Our target is a FadR family transcriptional regulator from Thermus. The site we care about lies at its N-terminal end, mostly along one helix, where a hydrophobic patch is flanked by charged side chains.

Here is the target's sequence: MRRTRLANLIAHELETLIQEGVWVPGAYLPPERVLADRFKVSRVSIREALRLLEARGVIEIHPSSGARVRSSTTAVGHLLASRLEGLSLTDLFEFRYIVEPEAAALAARRADKDVLDRLAEILTEQEASLQDVHGFLALDLEFHQLIAVASGNGVLQEMVSALNAGLRETRLRAIKATFDPIRSLEGHRRVLEAILSGDADGARQAMRQHLKEVEASALGAGVPRGGDEGWEGHG

And here is our starting design, a minibinder of 74 residues: MHIEIEENENGIEYKVTIDGKTDPFLLRDGKLYAANLFPDGSFDLSELEEFTENEKNFILRFIKKDYARQLRAQ

Predicted starting complex, target first:
């Protein structure tokens, strides 16, 4: 009771400091010992608070490097995610067609090396996970999230993060129904190749085509569309 | 976040709500406790867990800062 409540307040304070720009997206937080000294609390309480921030997607914990601020997650993102829960697959694809091609185009101009390296690692891991639906899904979600991060647009990051969190079950069902890992991986490769070459128009079109292929597979598997069938992107 | 503060015969009662979860705290005789709530929202004083002095100072500073922000936003 006592420790959990303390950890919640510490997590909220750390998130506020991140929002105020004390640590920018991509920056590493101080070590747990330093945070414990600063806040005059135990390292156990700091560790628990960092786990809460990781669960909310505010930070990434790397065993050898520490806690790094993700470029996408705030309290607004969590509120939006709760509002998105249960929305239809049709609404999901309409939103993705509007924003993800443009996020890829921005990423082609703005992505930093660390994000590009992680995108390439995701594709390697997906190739090794062709028989693991849940593993492949987790990497798919991270791929699209990291393209929003690579765009350098904080609003895109928040919206894609909220979409992934709020529509997680809907996305899982769609990917399981359309599980064509080789085609998905090929789509991801075309997107990343365009981003690596700095080809904004190419990245936009590759992402649009990838999304069109994912939607077409979902329709072929009998996954219901809850609305108008008129959303066909340029392909 | 939402903070409710009430002073009464028990001391000063704080209710801190983050993401729809409310954590009650009681300040009494210079000591801060974690408490439970009855279903009607009143404080259950039968099981109190005392915070250390450093933990109390952190929590009270946190509450004071965010409550002041809350009042300005009204």
């Amino acid at each position: 009771m006592r420790r959990t409540r303390l950890a919640n307040l510490i997590a909220h304070e750390l998130e506020t400091l991140i929002q105020e720009g004390v640590w920018v997206p991509g920056a590493y937080l101080p070590p747990e010992r330093v945070l414990a000294d600063r806040f005059k609390v135990s390292r156990v309480s700091i560790r628990e608070a960092l786990r809460l921030l990781e669960a909310r997607g505010v930070i990434e914990i790397h065993p050898s490097s520490g806690a790094r601020v993700r470029s996408s997650t705030t309290a607004v993102g969590h509120l939006l995610a709760s509002r998105l829960e249960g929305l239809s697959l049709t609404d999901l694809f309409e939103f993705r067609y509007i924003v993800e091609p443009e996020a890829a185009a921005l990423a082609a101009r703005r992505a930093d090396k660390d994000v590009l390296d992680r995108l390439a690692e995701i594709l390697t891991e997906q190739e090794a996970s062709l028989q693991d639906v849940h593993g492949f899904l987790a990497l798919d979600l991270e791929f699209h999230q990291l393209i929003a991060v690579a765009s350098g647009n904080g609003v895109l990051q928040e919206m894609v993060s909220a979409l992934n969190a709020g529509l997680r079950e809907t996305r899982l069902r769609a990917i399981k129904a359309t599980f064509d890992p080789i085609r998905s991986l090929e789509g991801h490769r075309r997107v990343l190749e365009a981003i690596l070459s700095g080809d904004a128009d190419g990245a936009r079109q590759a992402m649009r085509q990838h999304l069109k292929e994912v939607e077409a597979s979902a329709l072929g598997a009998g996954v219901p569309r809850g609305g108008d069938e008129g959303w066909e992107g340029h392909g | 976040m939402h903070i409710e503060i009430e002073e009464n015969e028990n001391g000063i009662e704080y209710k801190v709500t983050i993401d729809g979860k409310t954590d009650p705290f009681l300040l009494r005789d210079g000591k801060l406790y974690a408490a439970n709530l009855f279903p009607d929202g009143s404080f259950d004083l039968s099981e109190l867990e005392e915070f250390t002095e450093n933990e109390k100072n952190f929590i009270l500073r946190f509450i004071k800062k965010d409550y002041a922000r809350q009042l300005r936003a009204q």

The binder lays its helix across the target's Leu6, Leu9 and Ile10, while its strands and loops gather around the target's Arg2 and Arg5. Every structure and every effect on binding here is computed, not measured. At each step we make one mutation in the incumbent, the best design so far, and compare the two.

## Step 1: Phe51 to Trp

We begin in a binder loop, where Phe51 rests against the target's Arg2, and enlarge it to Trp. Computed binding goes down.

The tryptophan reaches the target's Arg5 and Leu6 as well as Arg2, and binder Arg69 gains a salt bridge to target Glu20. But binder Phe25 loses Arg5, and binder Ala34 and Glu49 lose the target's Met1. The larger ring probably unsettles its neighbours.

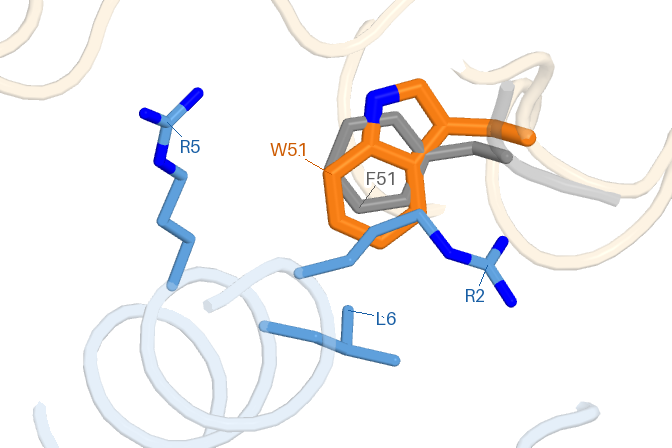
Phe51 to Trp beside Arg2, Arg5 and Leu6, with the old side chain in gray, the new one in orange and the target's residues in blue. The close-ups each come from a single predicted structure, whose polar contacts are dashed; a bond that most other predictions lack is treated as absent in the text.

## Step 2: Val16 to Ile

Val16, on the binder's second strand, only grazes the target's Leu9. With Ile in its place, computed binding goes up, and we have a new incumbent.

Isoleucine keeps the branched shape that suits a strand, and it now sits firmly against Leu9, so its extra carbon plausibly fills a gap. Elsewhere, binder Arg69 again pairs with target Glu20, and binder Asp23 gives up a hydrogen bond to target Asn8.

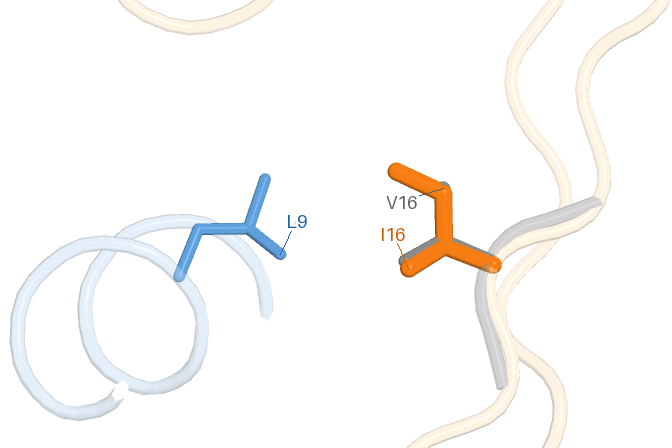
Val16 to Ile beside the target's Leu9, with the old binder laid onto the new pose.

## Step 3: Glu55 to Gln

On the binder's helix, Glu55 forms a salt bridge with the target's Arg2 and leans on its Leu6. We swap in Gln, similar in size but neutral. Computed binding goes down sharply.

Glutamine still touches Leu6, but the salt bridge is gone. A new hydrogen bond from the backbone of binder Glu50 to Arg2 does not make up for it, which suggests that the charge itself matters.

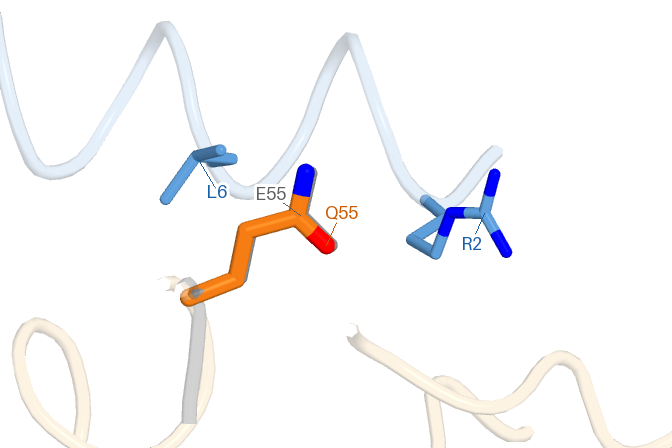
Glu55 to Gln, with the target's Arg2 and Leu6.

## Step 4: Asn54 to Asp

Next door, binder Asn54 lies against the target's Lys40, and we change it to Asp. This sends computed binding up, so Asp54 joins Ile16 in the incumbent.

The aspartate lies against Lys40 too. No salt bridge appears, though a looser attraction between opposite charges may help. Binder Asp66 also stops sitting close to the like charge of target Glu13, another possible contribution.

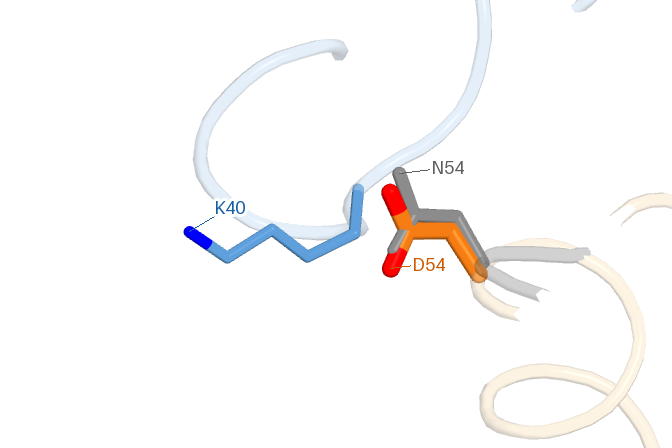
Asn54 to Asp, next to the target's Lys40.

## Step 5: Ile18 to Val

Back on the binder's second strand, Ile18 presses against the target's His12. When we shorten it to Val, computed binding goes down, and Ile18 stays.

Valine hardly reaches His12, so lost packing is the likely cost. The unfavourable approach of binder Asp66 to target Glu13 also returns.

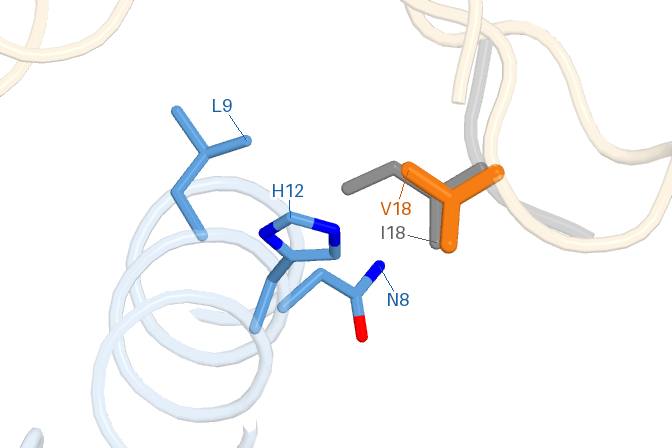
Ile18 to Val, with the target's Asn8, Leu9 and His12.

## Step 6: Asp66 to Asn

Now take Asp66 itself, a residue of the binder's helix with no consistent target contact in the incumbent, and make it Asn. Computed binding goes up, and we carry the mutation forward.

The asparagine only brushes the target's His12 and Glu13. Since Asp66 has come close to Glu13 in some of our models, the gain probably comes from removing a repulsion while keeping the side chain's size.

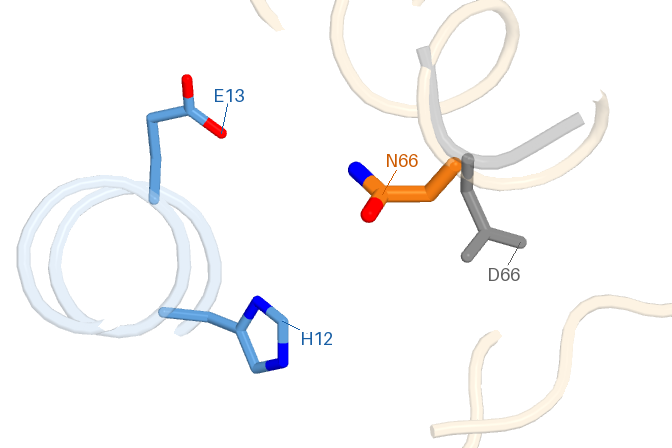
Asp66 to Asn, near the target's His12 and Glu13.

## Step 7: Asp23 to Tyr

Asp23, on the binder's third strand, nestles against the target's Arg5 and forms a salt bridge with it. We try Tyr. Computed binding goes down a long way.

The variant cannot be placed on the target with confidence, so we cannot describe its contacts. Losing the charge could be responsible, as could crowding by the ring, and this mutation does not separate the two.

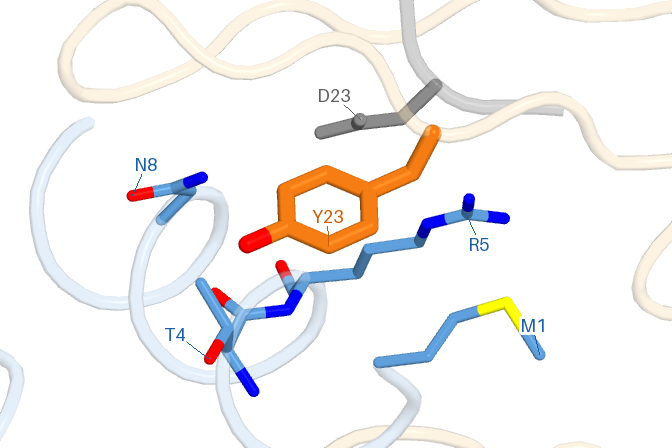
Asp23 to Tyr, with the variant laid onto the earlier design's pose beside the target's Met1, Thr4, Arg5 and Asn8.

## Step 8: Asn36 to Gly

From a binder loop, Asn36 makes a hydrogen bond to that same Arg5. What happens if we remove the side chain by mutating to Gly? Computed binding stays about level, and the incumbent stands.

Glycine makes no lasting contact, and binder Ala34 slips off the target's Met1. The hydrogen bond seems dispensable, perhaps because Arg5 has other partners.

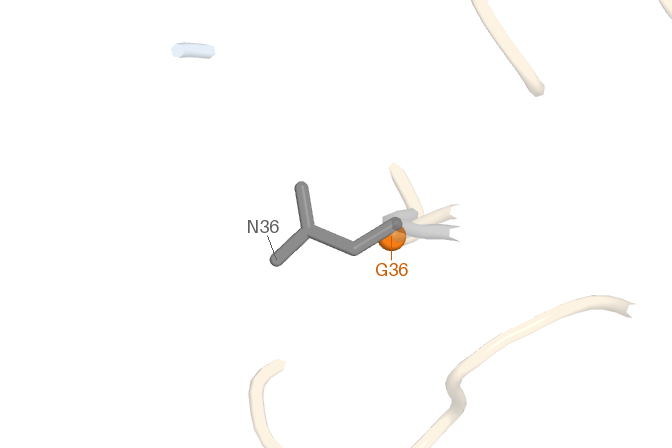
Asn36 to Gly, with the old binder laid onto the new pose and no target residue close enough to draw.

## Step 9: Pro24 to Tyr

Pro24, on the binder's third strand, touches the target's Arg5 and hydrogen-bonds to it through the backbone. Replacing it with Tyr leaves computed binding essentially unchanged, so we keep the proline.

The packing disappears while the hydrogen bond survives. This position may therefore contribute mainly through its backbone.

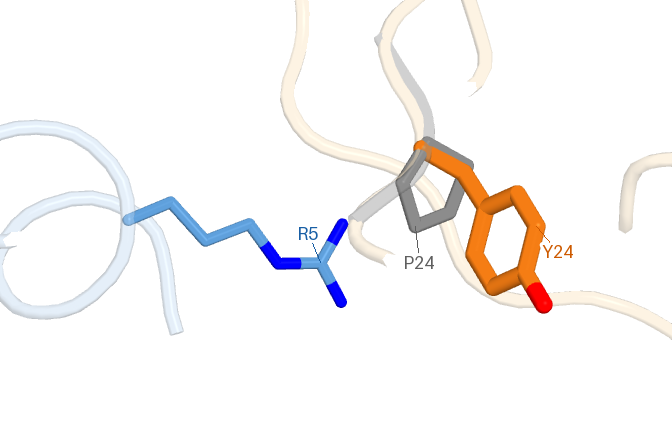
Pro24 to Tyr, beside the target's Arg5.

## Step 10: Phe51 to Leu

We return to binder Phe51, against the target's Arg2, and this time try Leu. Computed binding goes down steeply.

Leucine still contacts Arg2, but binder Ala34 and Glu49 both lose the target's Met1, as they did with tryptophan. A flat ring of the right size may support the arginine and shape this loop in a way that a branched side chain cannot.

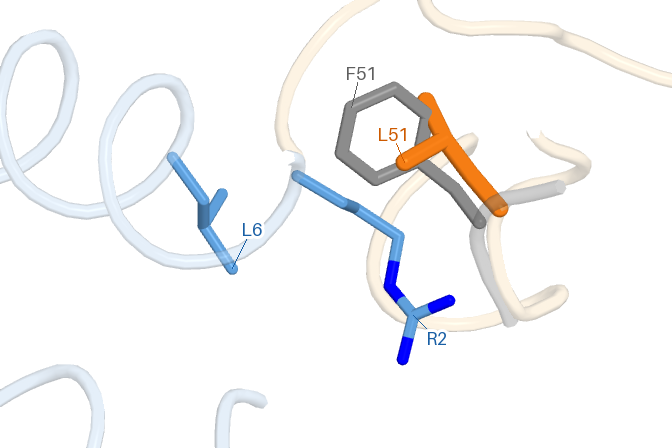
Phe51 to Leu, with the target's Arg2 and Leu6.

## Step 11: Glu49 to Phe

In the same binder loop, Glu49 lies along the target's Met1 and Arg2 and hydrogen-bonds to the backbone of Arg2. Mutating it to Phe takes computed binding down.

The ring scarcely meets Arg2, and binder Ala34 loses the target's Met1. Phenylalanine has no polar group to replace the hydrogen bond, which likely loosens the hold on the target's N-terminus.

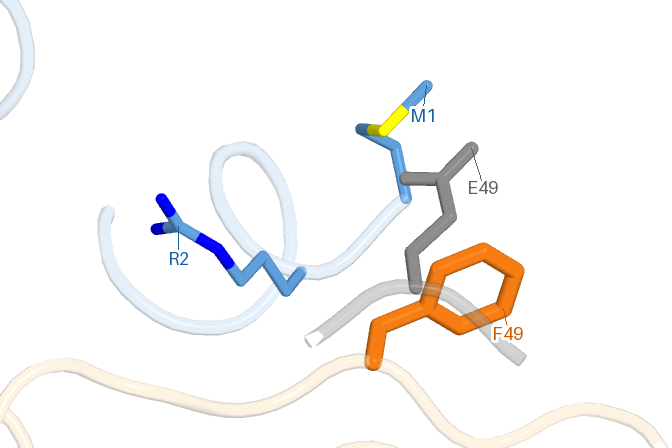
Glu49 to Phe, beside the target's Met1 and Arg2.

## Step 12: Phe51 to Tyr

Now we give binder Phe51, still resting on the target's Arg2, a hydroxyl group by making it Tyr. Computed binding holds roughly steady, and Phe51 remains in the incumbent.

Tyrosine keeps the packing and adds a hydrogen bond to the backbone of Arg2, while the backbone of binder Glu50 also bonds to that arginine. These additions bring no clear gain. Taken with Trp and Leu, the result suggests that a single six-membered aromatic ring is what fits here.

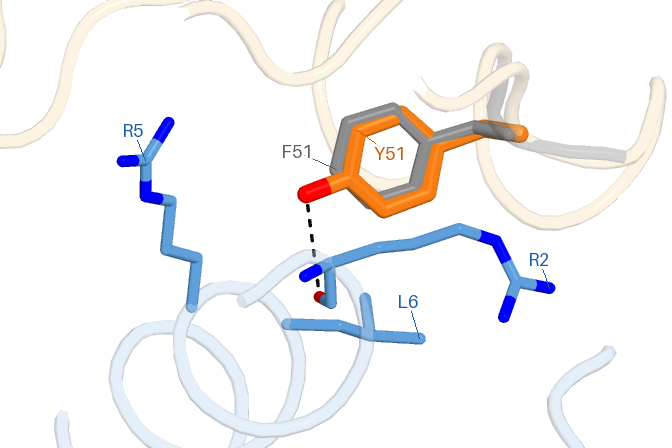
Phe51 to Tyr, with the target's Arg2, Arg5 and Leu6.

## Step 13: Glu47 to Gln

Glu47, in a binder loop, makes only glancing contact with the target's Met1. We neutralize it to Gln, and computed binding hardly moves.

Glutamine's contact is just as faint, so the charge appears to matter little at this edge of the interface. We keep the incumbent.

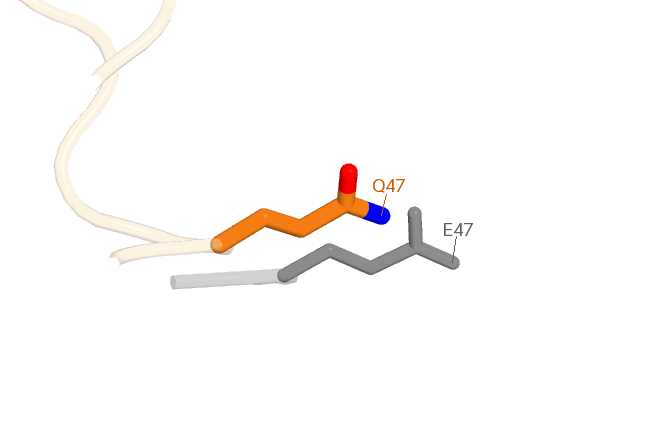
Glu47 to Gln, with no target residue near enough to be drawn.

## Step 14: Glu50 to Trp

Nearby, binder Glu50 just skims the target's Arg2. With Trp there, computed binding goes down.

Tryptophan also just skims Arg2, so the contacts do not explain the drop. Glu50 stays.

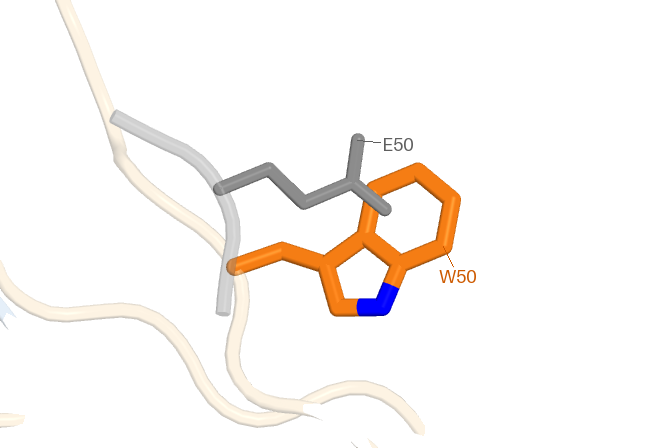
Glu50 to Trp, with no target residue within drawing distance.

## Step 15: Arg69 to Lys

Toward the end of the binder's helix, Arg69 forms a salt bridge with the target's Glu20. We substitute Lys and find computed binding much the same, so the incumbent is unchanged.

Lysine preserves both the positive charge and the salt bridge. Apparently nothing here requires arginine's particular shape.

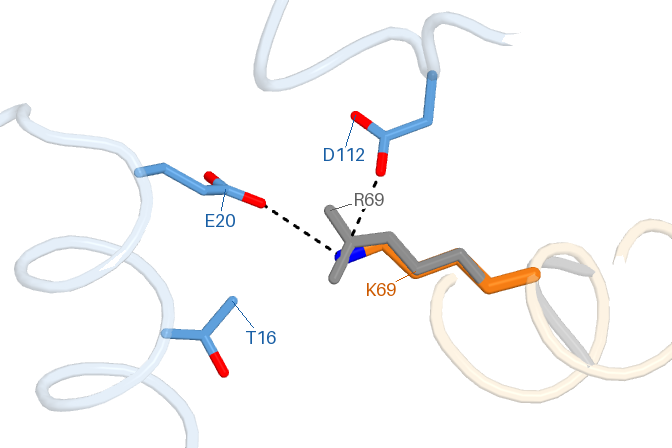
Arg69 to Lys near the target's Thr16, Glu20 and Asp112, with the old binder laid onto the new pose.

## Step 16: Arg69 to His

Starting again from binder Arg69 and its bridge to target Glu20, we try His, which is shorter and mostly neutral. Computed binding neither rises nor falls appreciably, and we retain Arg69.

Histidine has no steady partner on the target. The bridge therefore seems to add little, perhaps because water competes for charges at the rim of an interface.

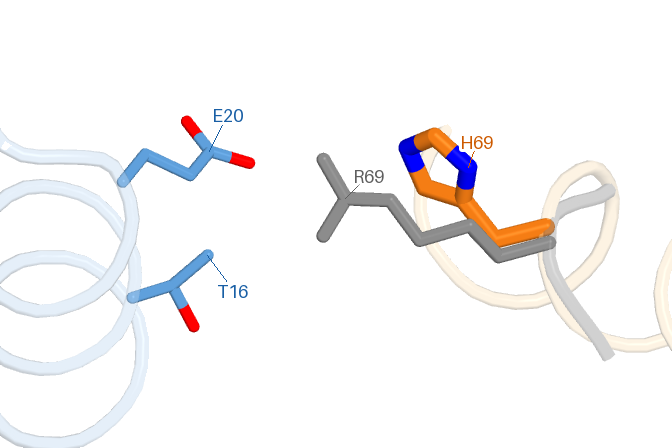
Arg69 to His, with the target's Thr16 and Glu20.

## What this target wants

Our best design is the incumbent from step 6, carrying Val16 to Ile, Asn54 to Asp and Asp66 to Asn. Its computed binding is far above that of the start, and its interface is predicted with confidence.

Here is its sequence: MHIEIEENENGIEYKITIDGKTDPFLLRDGKLYAANLFPDGSFDLSELEEFTEDEKNFILRFIKKNYARQLRAQ

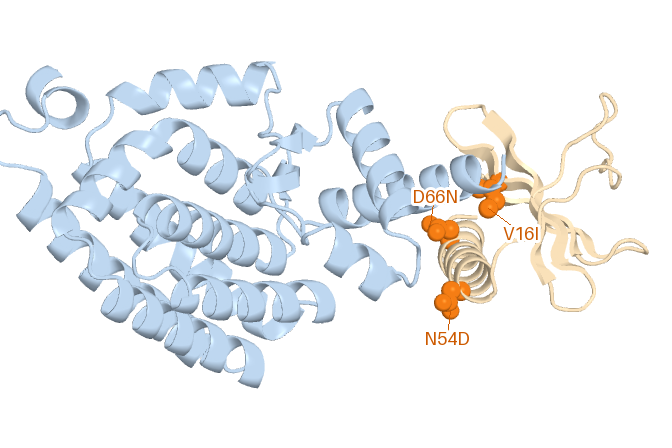
The whole final complex, with the target in pale blue, the binder in pale orange and the side chains that differ from the start as orange spheres.

The predictions favor a well-filled hydrophobic centre. Binder Phe58, Ile59 and Phe62 cover the patch around the target's Leu6 and Leu9, although we have not varied them. Beside them, isoleucine does better than valine at binder positions 16 and 18, where it reaches the target's Leu9 and His12 respectively.

They also favor acids facing the target's basic residues: binder Glu55 at Arg2, Asp23 at Arg5 and Asp54 at Lys40. Binder position 66, near the target's Glu13, does better with a neutral amide. At the target's N-terminus, the preference is for a hydrogen-bonding Glu at binder position 49 and Phe or Tyr at 51. Binder positions 24, 36, 47 and 69 tolerate the mutations we tried.

By these predictions, the things to avoid in the binder are giving up the acid at 23 or 55, putting large aromatic rings at 49 or 50, and trading the ring at 51 for a bulkier one or for leucine.